How does a small protein hold on to a helical surface where greasy side chains lie right beside charged ones? It has to cover the methionine, leucine, isoleucine and valine while leaving the neighboring lysines, arginine and histidines with either water or a polar partner. That is the problem posed by our target, a HEAT repeat domain-containing protein from Psychrobacter sp. FDAARGOS_221.

The target sequence: MSNDKLQQKRQMLEAQSEKILAIAEQEEQSSLKCIHLLRVAGGATSETYTAIERRIMQDEDTHGAYHLALMAQSTPDLPIDARQLIELVVAKGNDTQLLSLLKNLPVPPVEMIKQRILANDDPEIIAEMTAYLQSNPEGVGSQGMIGSGQNERIVPLSQGE

The starting minibinder, 91 residues long: RRELARYLRILLAFREFKVDREFLKERIDDFEELIRMLEKGESPDEIFEKIIKVILEAYKEVDSDDEDDFKVVEKVIDLLREIHNFLFDDD

The predicted pose of the binder on its target:
Amino acid sequence: MSNDKLQQKRQMLEAQSEKILAIAEQEEQSSLKCIHLLRVAGGATSETYTAIERRIMQDEDTHGAYHLALMAQSTPDLPIDARQLIELVVAKGNDTQLLSLLKNLPVPPVEMIKQRILANDDPEIIAEMTAYLQSNPEGVGSQGMIGSGQNERIVPLSQGE
Amino acid sequence: RRELARYLRILLAFREFKVDREFLKERIDDFEELIRMLEKGESPDEIFEKIIKVILEAYKEVDSDDEDDFKVVEKVIDLLREIHNFLFDDD
């Protein structure tokens, strides 16, 4: 790919990032819309990711927090504090989100997730959690790998998202 | 050429999505319009503006509290990403 085409792609992504940023700041219930726009665009400026994270935390949007945290798992370079997003989901997320965090995070907060799922008292979810934990009794590591903190101007998403 | 293969993949994914989700039926017209915009060579800015509108309209049709509805929107997003990738393949 020529330097001219690389420059055009960067300029296109910057223009797209400005539109996503505007949505993050202006739209009601914008976080999931923005997360999906990030996936369509394939990345955004660091400012755009930060604006989306800020909006999620302001709105206490567990759906946005869950999906942005998963995106950060797949793209370690994102300038996102995934730990605070995970804490929000653990505190206020639904059982599906909690079970997904338990299974998909490298170091999930197992005891907090377990207490939330038991308190919600859904027999099917409790059974699934119990079976998972029996198969993975020490699957919880002690080292967090969330929130890389790189400060590139444009941060592309990993294809795995 | 790869443009034709991508176009056919979009159409095939679009048909599978259509069968699965009657709540997003208006998105069928939006995908057809996006394909026409690509064929006419509309600017990338205009195409991305339409993509934004499609995403915003899709969220009017789903319950954002429901993870299954989010997964339905993700299928719409996969198709939109294929259309967006077409913009980077010009040349």

Every structure and every verdict on binding here is computed, and none comes from an experiment.

The binder meets the target mainly with its third and fourth helices. Helix 3 lays F48, I52, I55 and Y59 across a surface that includes target I20, I23, L37 and H36, while binder D45 and E49 pair with target K19. Helix 4 runs from target H67, past V40, to M12. Each variant is made from the best design so far, which we call the template.

## Variant 1: positions 48, 67 and 81

We begin with F to V at position 48, E to M at position 67 and R to Q at position 81, and the result is a large predicted loss. In the template, binder F48 spreads over target Q16, K19, I20, L37 and A41, E67 hydrogen-bonds to target H67, and R81 rests against target V40. The variant has no reliable placement on the target. Valine may be too short to replace the ring, but any of the mutations could contribute.

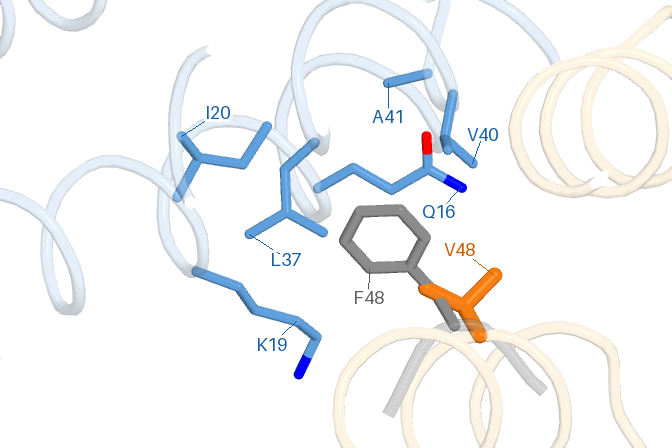
F to V at position 48, overlaid on the template's pose near target Q16, K19, I20 and L37, with the old side chain gray, the new one orange and target residues blue. Each close-up shows one of several predicted models, with close polar atoms joined by dashes; some don't hold up in repeat predictions, and the text doesn't count them.

## Variant 2: positions 48, 81 and 91

With F to K at position 48, R to K at position 81 and D to Q at position 91, the design is expected to be a much weaker binder. Again no dependable complex emerges. Binder D91 has no lasting contact to lose, and lysine preserves the charge at 81. Suspicion therefore falls on K48, which would bring a positive charge to a greasy patch beside target K19.

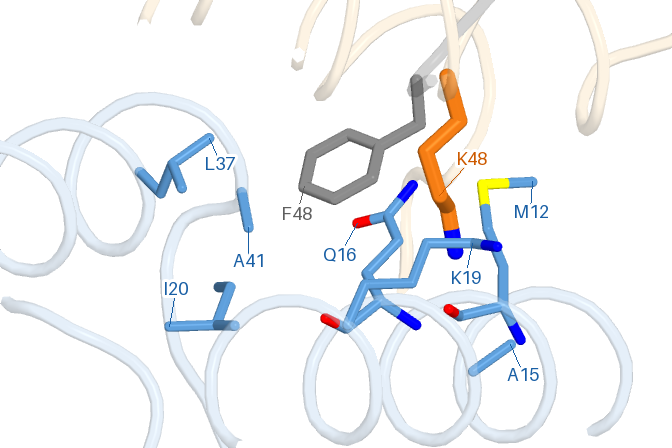
F to K at position 48, overlaid on the template's pose near target Q16, K19, I20 and L37.

## Variant 3: positions 74, 80 and 87

Next come E to Q at position 74, L to N at position 80 and L to I at position 87, for a steep predicted loss. Binder E74 lies against target H36 and forms a salt bridge with R39, while L80 and L87 cover target V40 and M12. The variant removes a charge, makes one leucine polar and reshapes another. Its pose is uncertain, so we cannot apportion the damage.

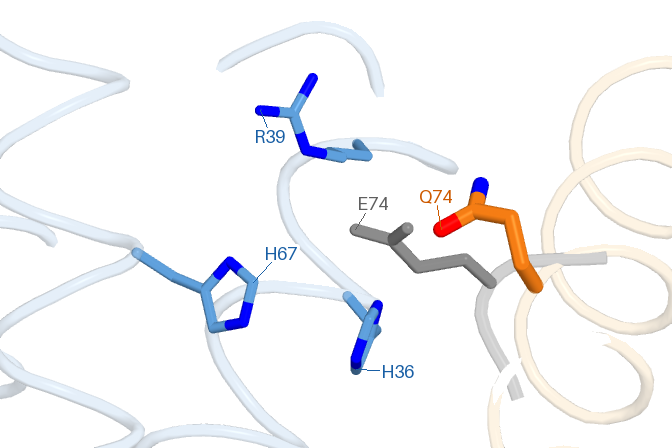
E to Q at position 74, with target H36, R39 and H67.

## Variant 4: positions 59, 70 and 81

Y to L at position 59, F to L at position 70 and R to E at position 81 together give a large predicted loss. Binder Y59 and F70 both contact target L32 and H36, and Y59 also hydrogen-bonds to that histidine. Leucine offers neither a flat ring nor a hydroxyl, and the charge beside target V40 is reversed too. No trustworthy pose remains to separate these effects.

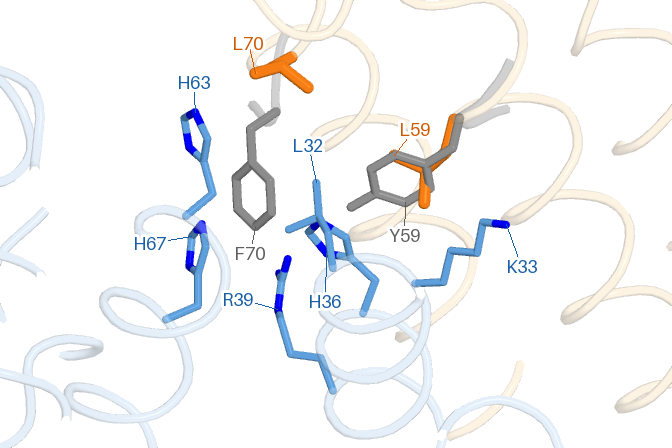
Y to L at position 59 and F to L at position 70, near target L32, K33, H36 and H67.

## Variant 5: position 48

A single mutation, F to I at position 48, is expected to make a far weaker binder. The broad contact of F48 with target Q16, K19, I20, L37 and A41 gives way to a complex that cannot be placed with confidence. Isoleucine is thoroughly hydrophobic, so greasiness is not enough. The site seems to need the reach and flat face of the ring, which would also fit the valine and lysine variants.

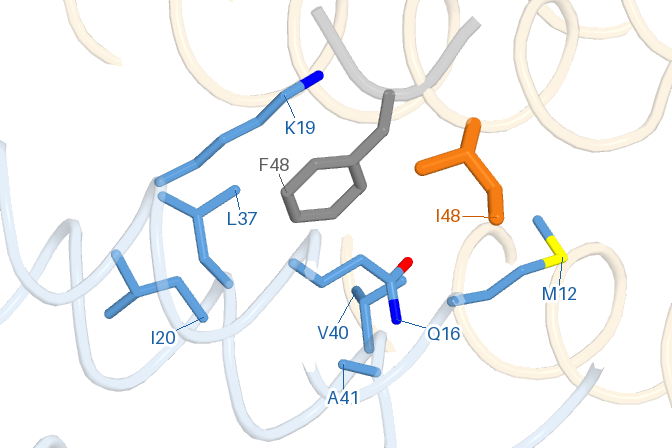
F to I at position 48, among target Q16, K19, I20, L37 and A41.

## Variant 6: positions 48, 80 and 88

Here we have F to V at position 48, L to Q at position 80 and F to Y at position 88, and the predicted loss is severe. The binder again finds no settled position. Glutamine puts a polar group where L80 covers target V40, and tyrosine adds a hydroxyl where F88 meets target K9, M12 and L13. Losing F48 could be enough by itself, so we learn little about the other mutations.

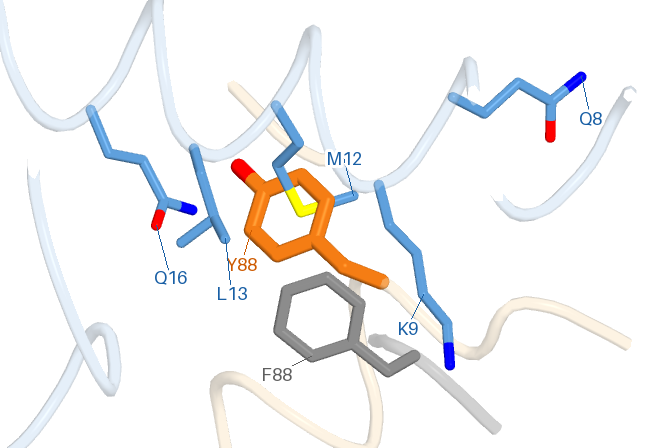
F to Y at position 88, overlaid on the template's pose near target K9, M12 and L13.

## Variant 7: positions 59, 70 and 80

Combining Y to I at position 59, F to L at position 70 and L to V at position 80 yields what is expected to be a much weaker binder. As in variant 4, the rings beside target L32 and H36 disappear, along with the tyrosine's hydrogen bond, and the pose becomes unreliable. The shared changes point toward this region, though they do not single out either ring, and the shorter V80 may also matter.

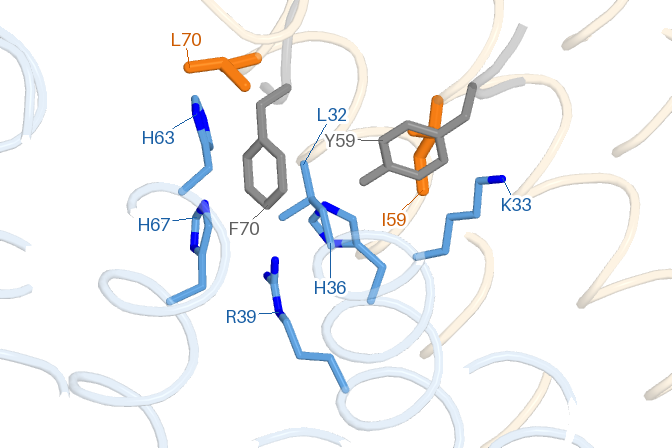
Y to I at position 59 and F to L at position 70, near target L32, K33, H36 and H67.

## Variant 8: positions 55, 66 and 91

For I to F at position 55, D to E at position 66 and D to K at position 91, we get a heavy predicted loss. The binder's two loop aspartates make no persistent contact, whereas I55 sits against target L37. A phenyl ring might crowd that spot, but with no credible pose and several mutations, this remains a guess.

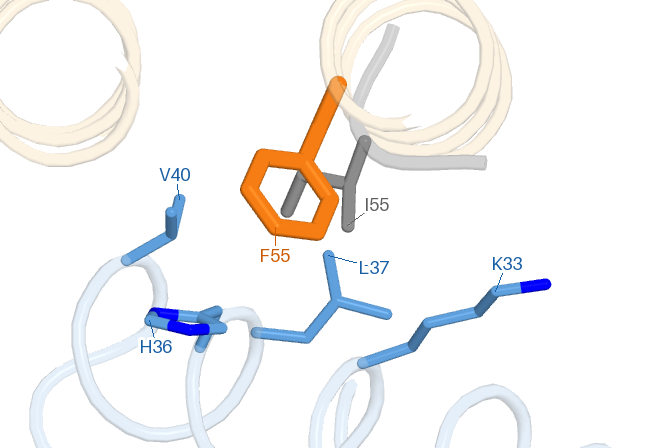
I to F at position 55, with target K33, H36, L37 and V40.

## Variant 9: position 64

S to P at position 64 brings a predicted gain. This residue, in the loop between binder helices 3 and 4, makes a backbone hydrogen bond to target H63 both before and after. Elsewhere, binder F48 loses touch with target A41, so the contacts do not explain the gain. Proline restricts the backbone and may hold the loop in a useful shape. This variant becomes the template.

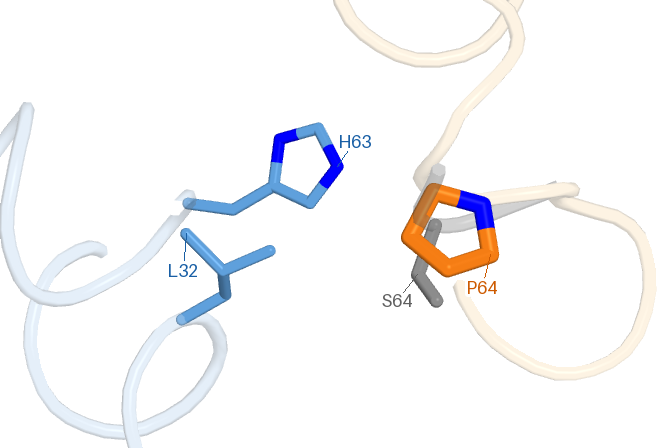
S to P at position 64, with target L32 and H63.

## Variant 10: position 84

After H to R at position 84, the design is expected to be a weaker binder. Arginine keeps the histidine's contacts with target V40 and A41, including the hydrogen bond to the V40 backbone, but no longer touches or hydrogen-bonds to Q16. Added contacts, binder F48 with target A41 and binder R81 with target R39, do not compensate. Perhaps a flexible, charged chain suits this small nonpolar patch less well than a ring. We keep H84 for the next variant.

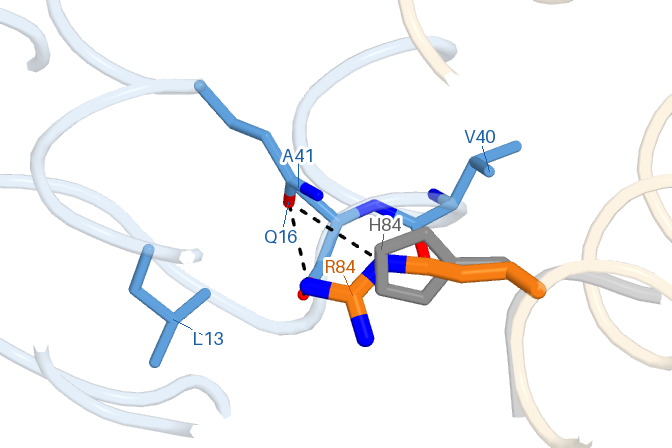
H to R at position 84, with target Q16, V40 and A41.

## Variant 11: positions 70, 84 and 89

Now take F to E at position 70, H to Y at position 84 and D to N at position 89: the outcome is a predicted gain. Binder E70 only grazes target L32, H36 and H67, where phenylalanine sat firmly. Y84 lies on target V40 and A41 without the histidine's hydrogen bonds. N89 brushes target M1 and K5, where aspartate brushed K9.

The surroundings shift as well. Binder F48 trades target K19 for V40 and A41, N85 gains a hydrogen bond to target K9, and L80 and L87 lose their contacts. No one mutation can claim the credit, but F70 is evidently dispensable in this setting. All three enter the template.

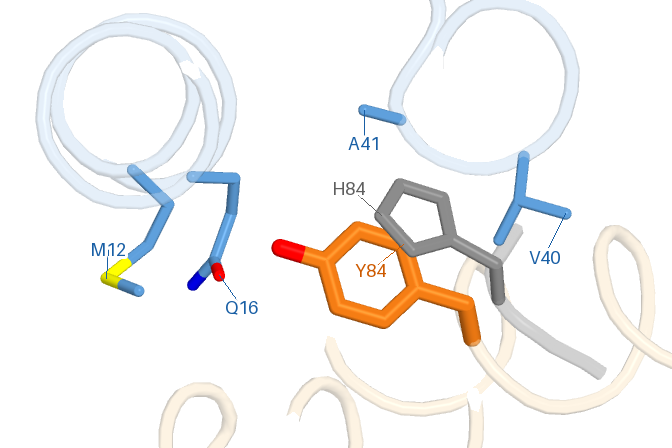
H to Y at position 84, with target M12, Q16, V40 and A41.

## Variant 12: position 70

Shortening the acid, E to D at position 70, causes a large predicted loss. The faint contacts with target L32, H36 and H67 fade away. Binder F48 shifts from target V40 back to K19, and distant contacts go too, binder F88 with target M1 and binder D90 with the target S2 backbone. The local change hardly explains so large an effect. Aspartate is less favorable in helices than glutamate and may unsettle helix 4.

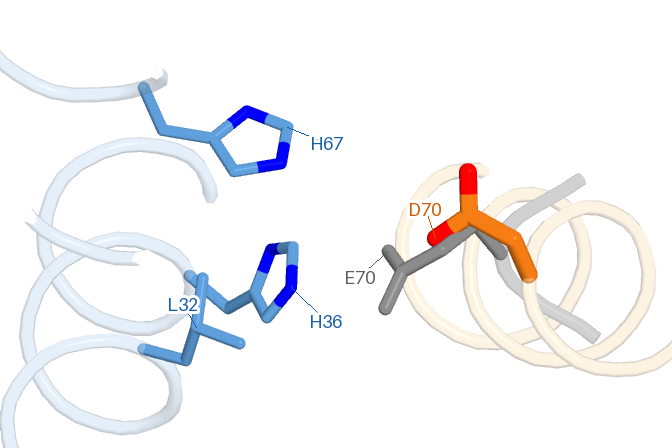
E to D at position 70, with target L32, H36 and H67.

## Variant 13: position 74

The same substitution one turn along, E to D at position 74, is expected to give a far weaker binder. Yet D74 forms a salt bridge with target R39, which E74 only skims in the current template. Meanwhile, binder F48 loses target L37 and V40, and the hydrogen bond to target K9 passes from binder N85 to N89. The new ion pair may come at the cost of hydrophobic fit elsewhere.

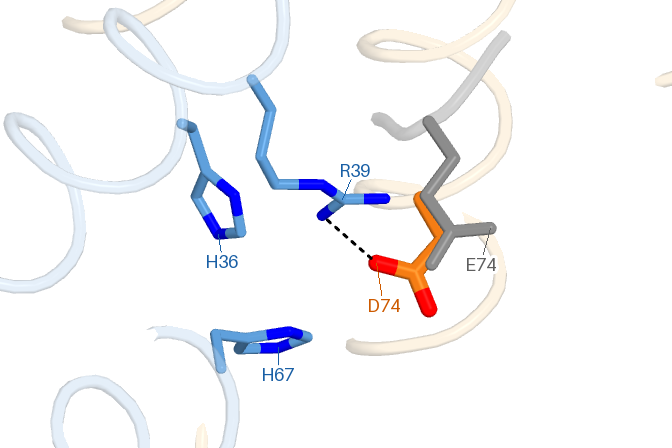
E to D at position 74, with target H36, R39 and H67.

## Variant 14: positions 74, 77 and 88

With E to D at position 74, I to T at position 77 and F to M at position 88, predicted binding is essentially unchanged. D74 again pairs with target R39. T77 retains the isoleucine's contacts with target H36 and R39 and adds a hydrogen bond to H36. M88 keeps target K9 and M12 but gives up M1 and Q8, and binder N85 and D90 lose their hydrogen bonds to the target.

Since D74 alone is so costly, T77, M88 or both apparently offset it. Notably, F48 keeps its contacts this time. The template stays as it is.

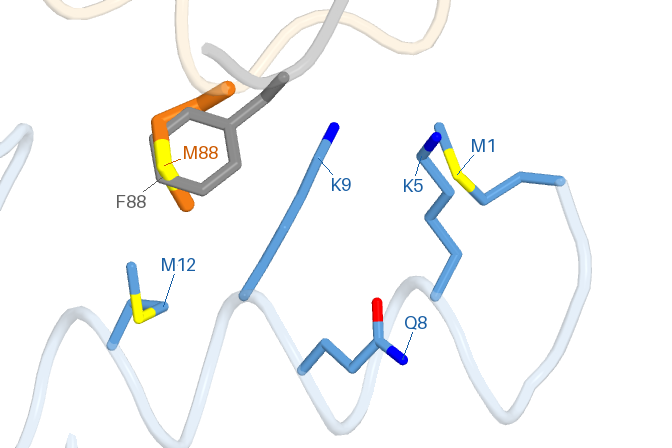
F to M at position 88, with target M1, Q8, K9 and M12.

## Variant 15: position 84

Y to M at position 84 produces a large predicted loss. Methionine touches target V40 but misses A41. Binder L80 regains V40, while F48 leaves it for target K19, N85 loses its hydrogen bond to target K9, and F88 loses target M1. Together with the arginine result, this suggests that a rigid ring serves this position better than a flexible chain.

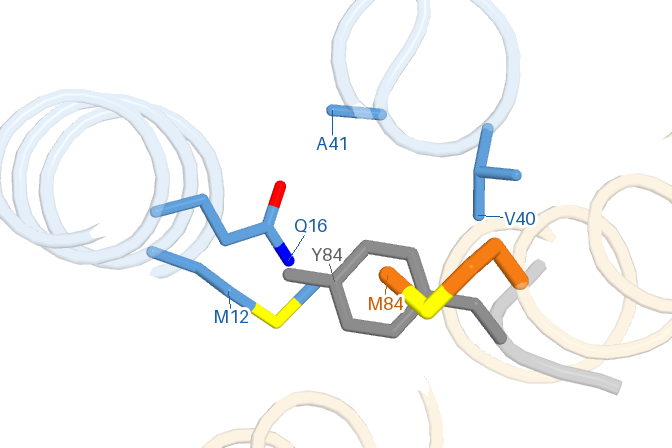
Y to M at position 84, with target M12, Q16, V40 and A41.

## What the target asks for

The best design overall is variant 11, which carries P64, E70, Y84 and N89. It is expected to be a stronger binder than the starting design, and its interface is modelled with confidence.

Its sequence: RRELARYLRILLAFREFKVDREFLKERIDDFEELIRMLEKGESPDEIFEKIIKVILEAYKEVDPDDEDDEKVVEKVIDLLREIYNFLFNDD

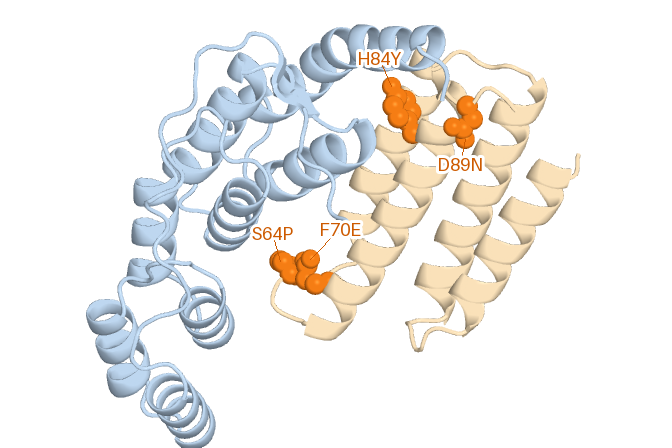
The final complex, with the target pale blue, the binder pale orange and the side chains that differ from the start as orange spheres.

The predictions favor aromatic rings over the patch around target L37, V40 and A41. The clearest cases are phenylalanine at binder position 48 and a ring at 84, tyrosine in the best design. Binder I51, I52 and I55 extend that nonpolar cover, and Y59 meets target H36 with both ring and hydrogen bond, although its value is never tested alone. Position 88 covers target K9 and M12, with phenylalanine or, in one combination, methionine.

Around this core, the favored design has proline in the loop at 64 and polar partners at the rim. Binder D45 and E49 pair with target K19, D78 with target R39, D65 with target H63, N85 with target K9, and D90 with target S2.

The predictions argue against smaller aliphatic side chains at 48, arginine or methionine at 84, and shortening either glutamate at 70 or 74 as a lone mutation. Above all, they give no reason to accept a new salt bridge if it pulls F48 away from its hydrophobic seat.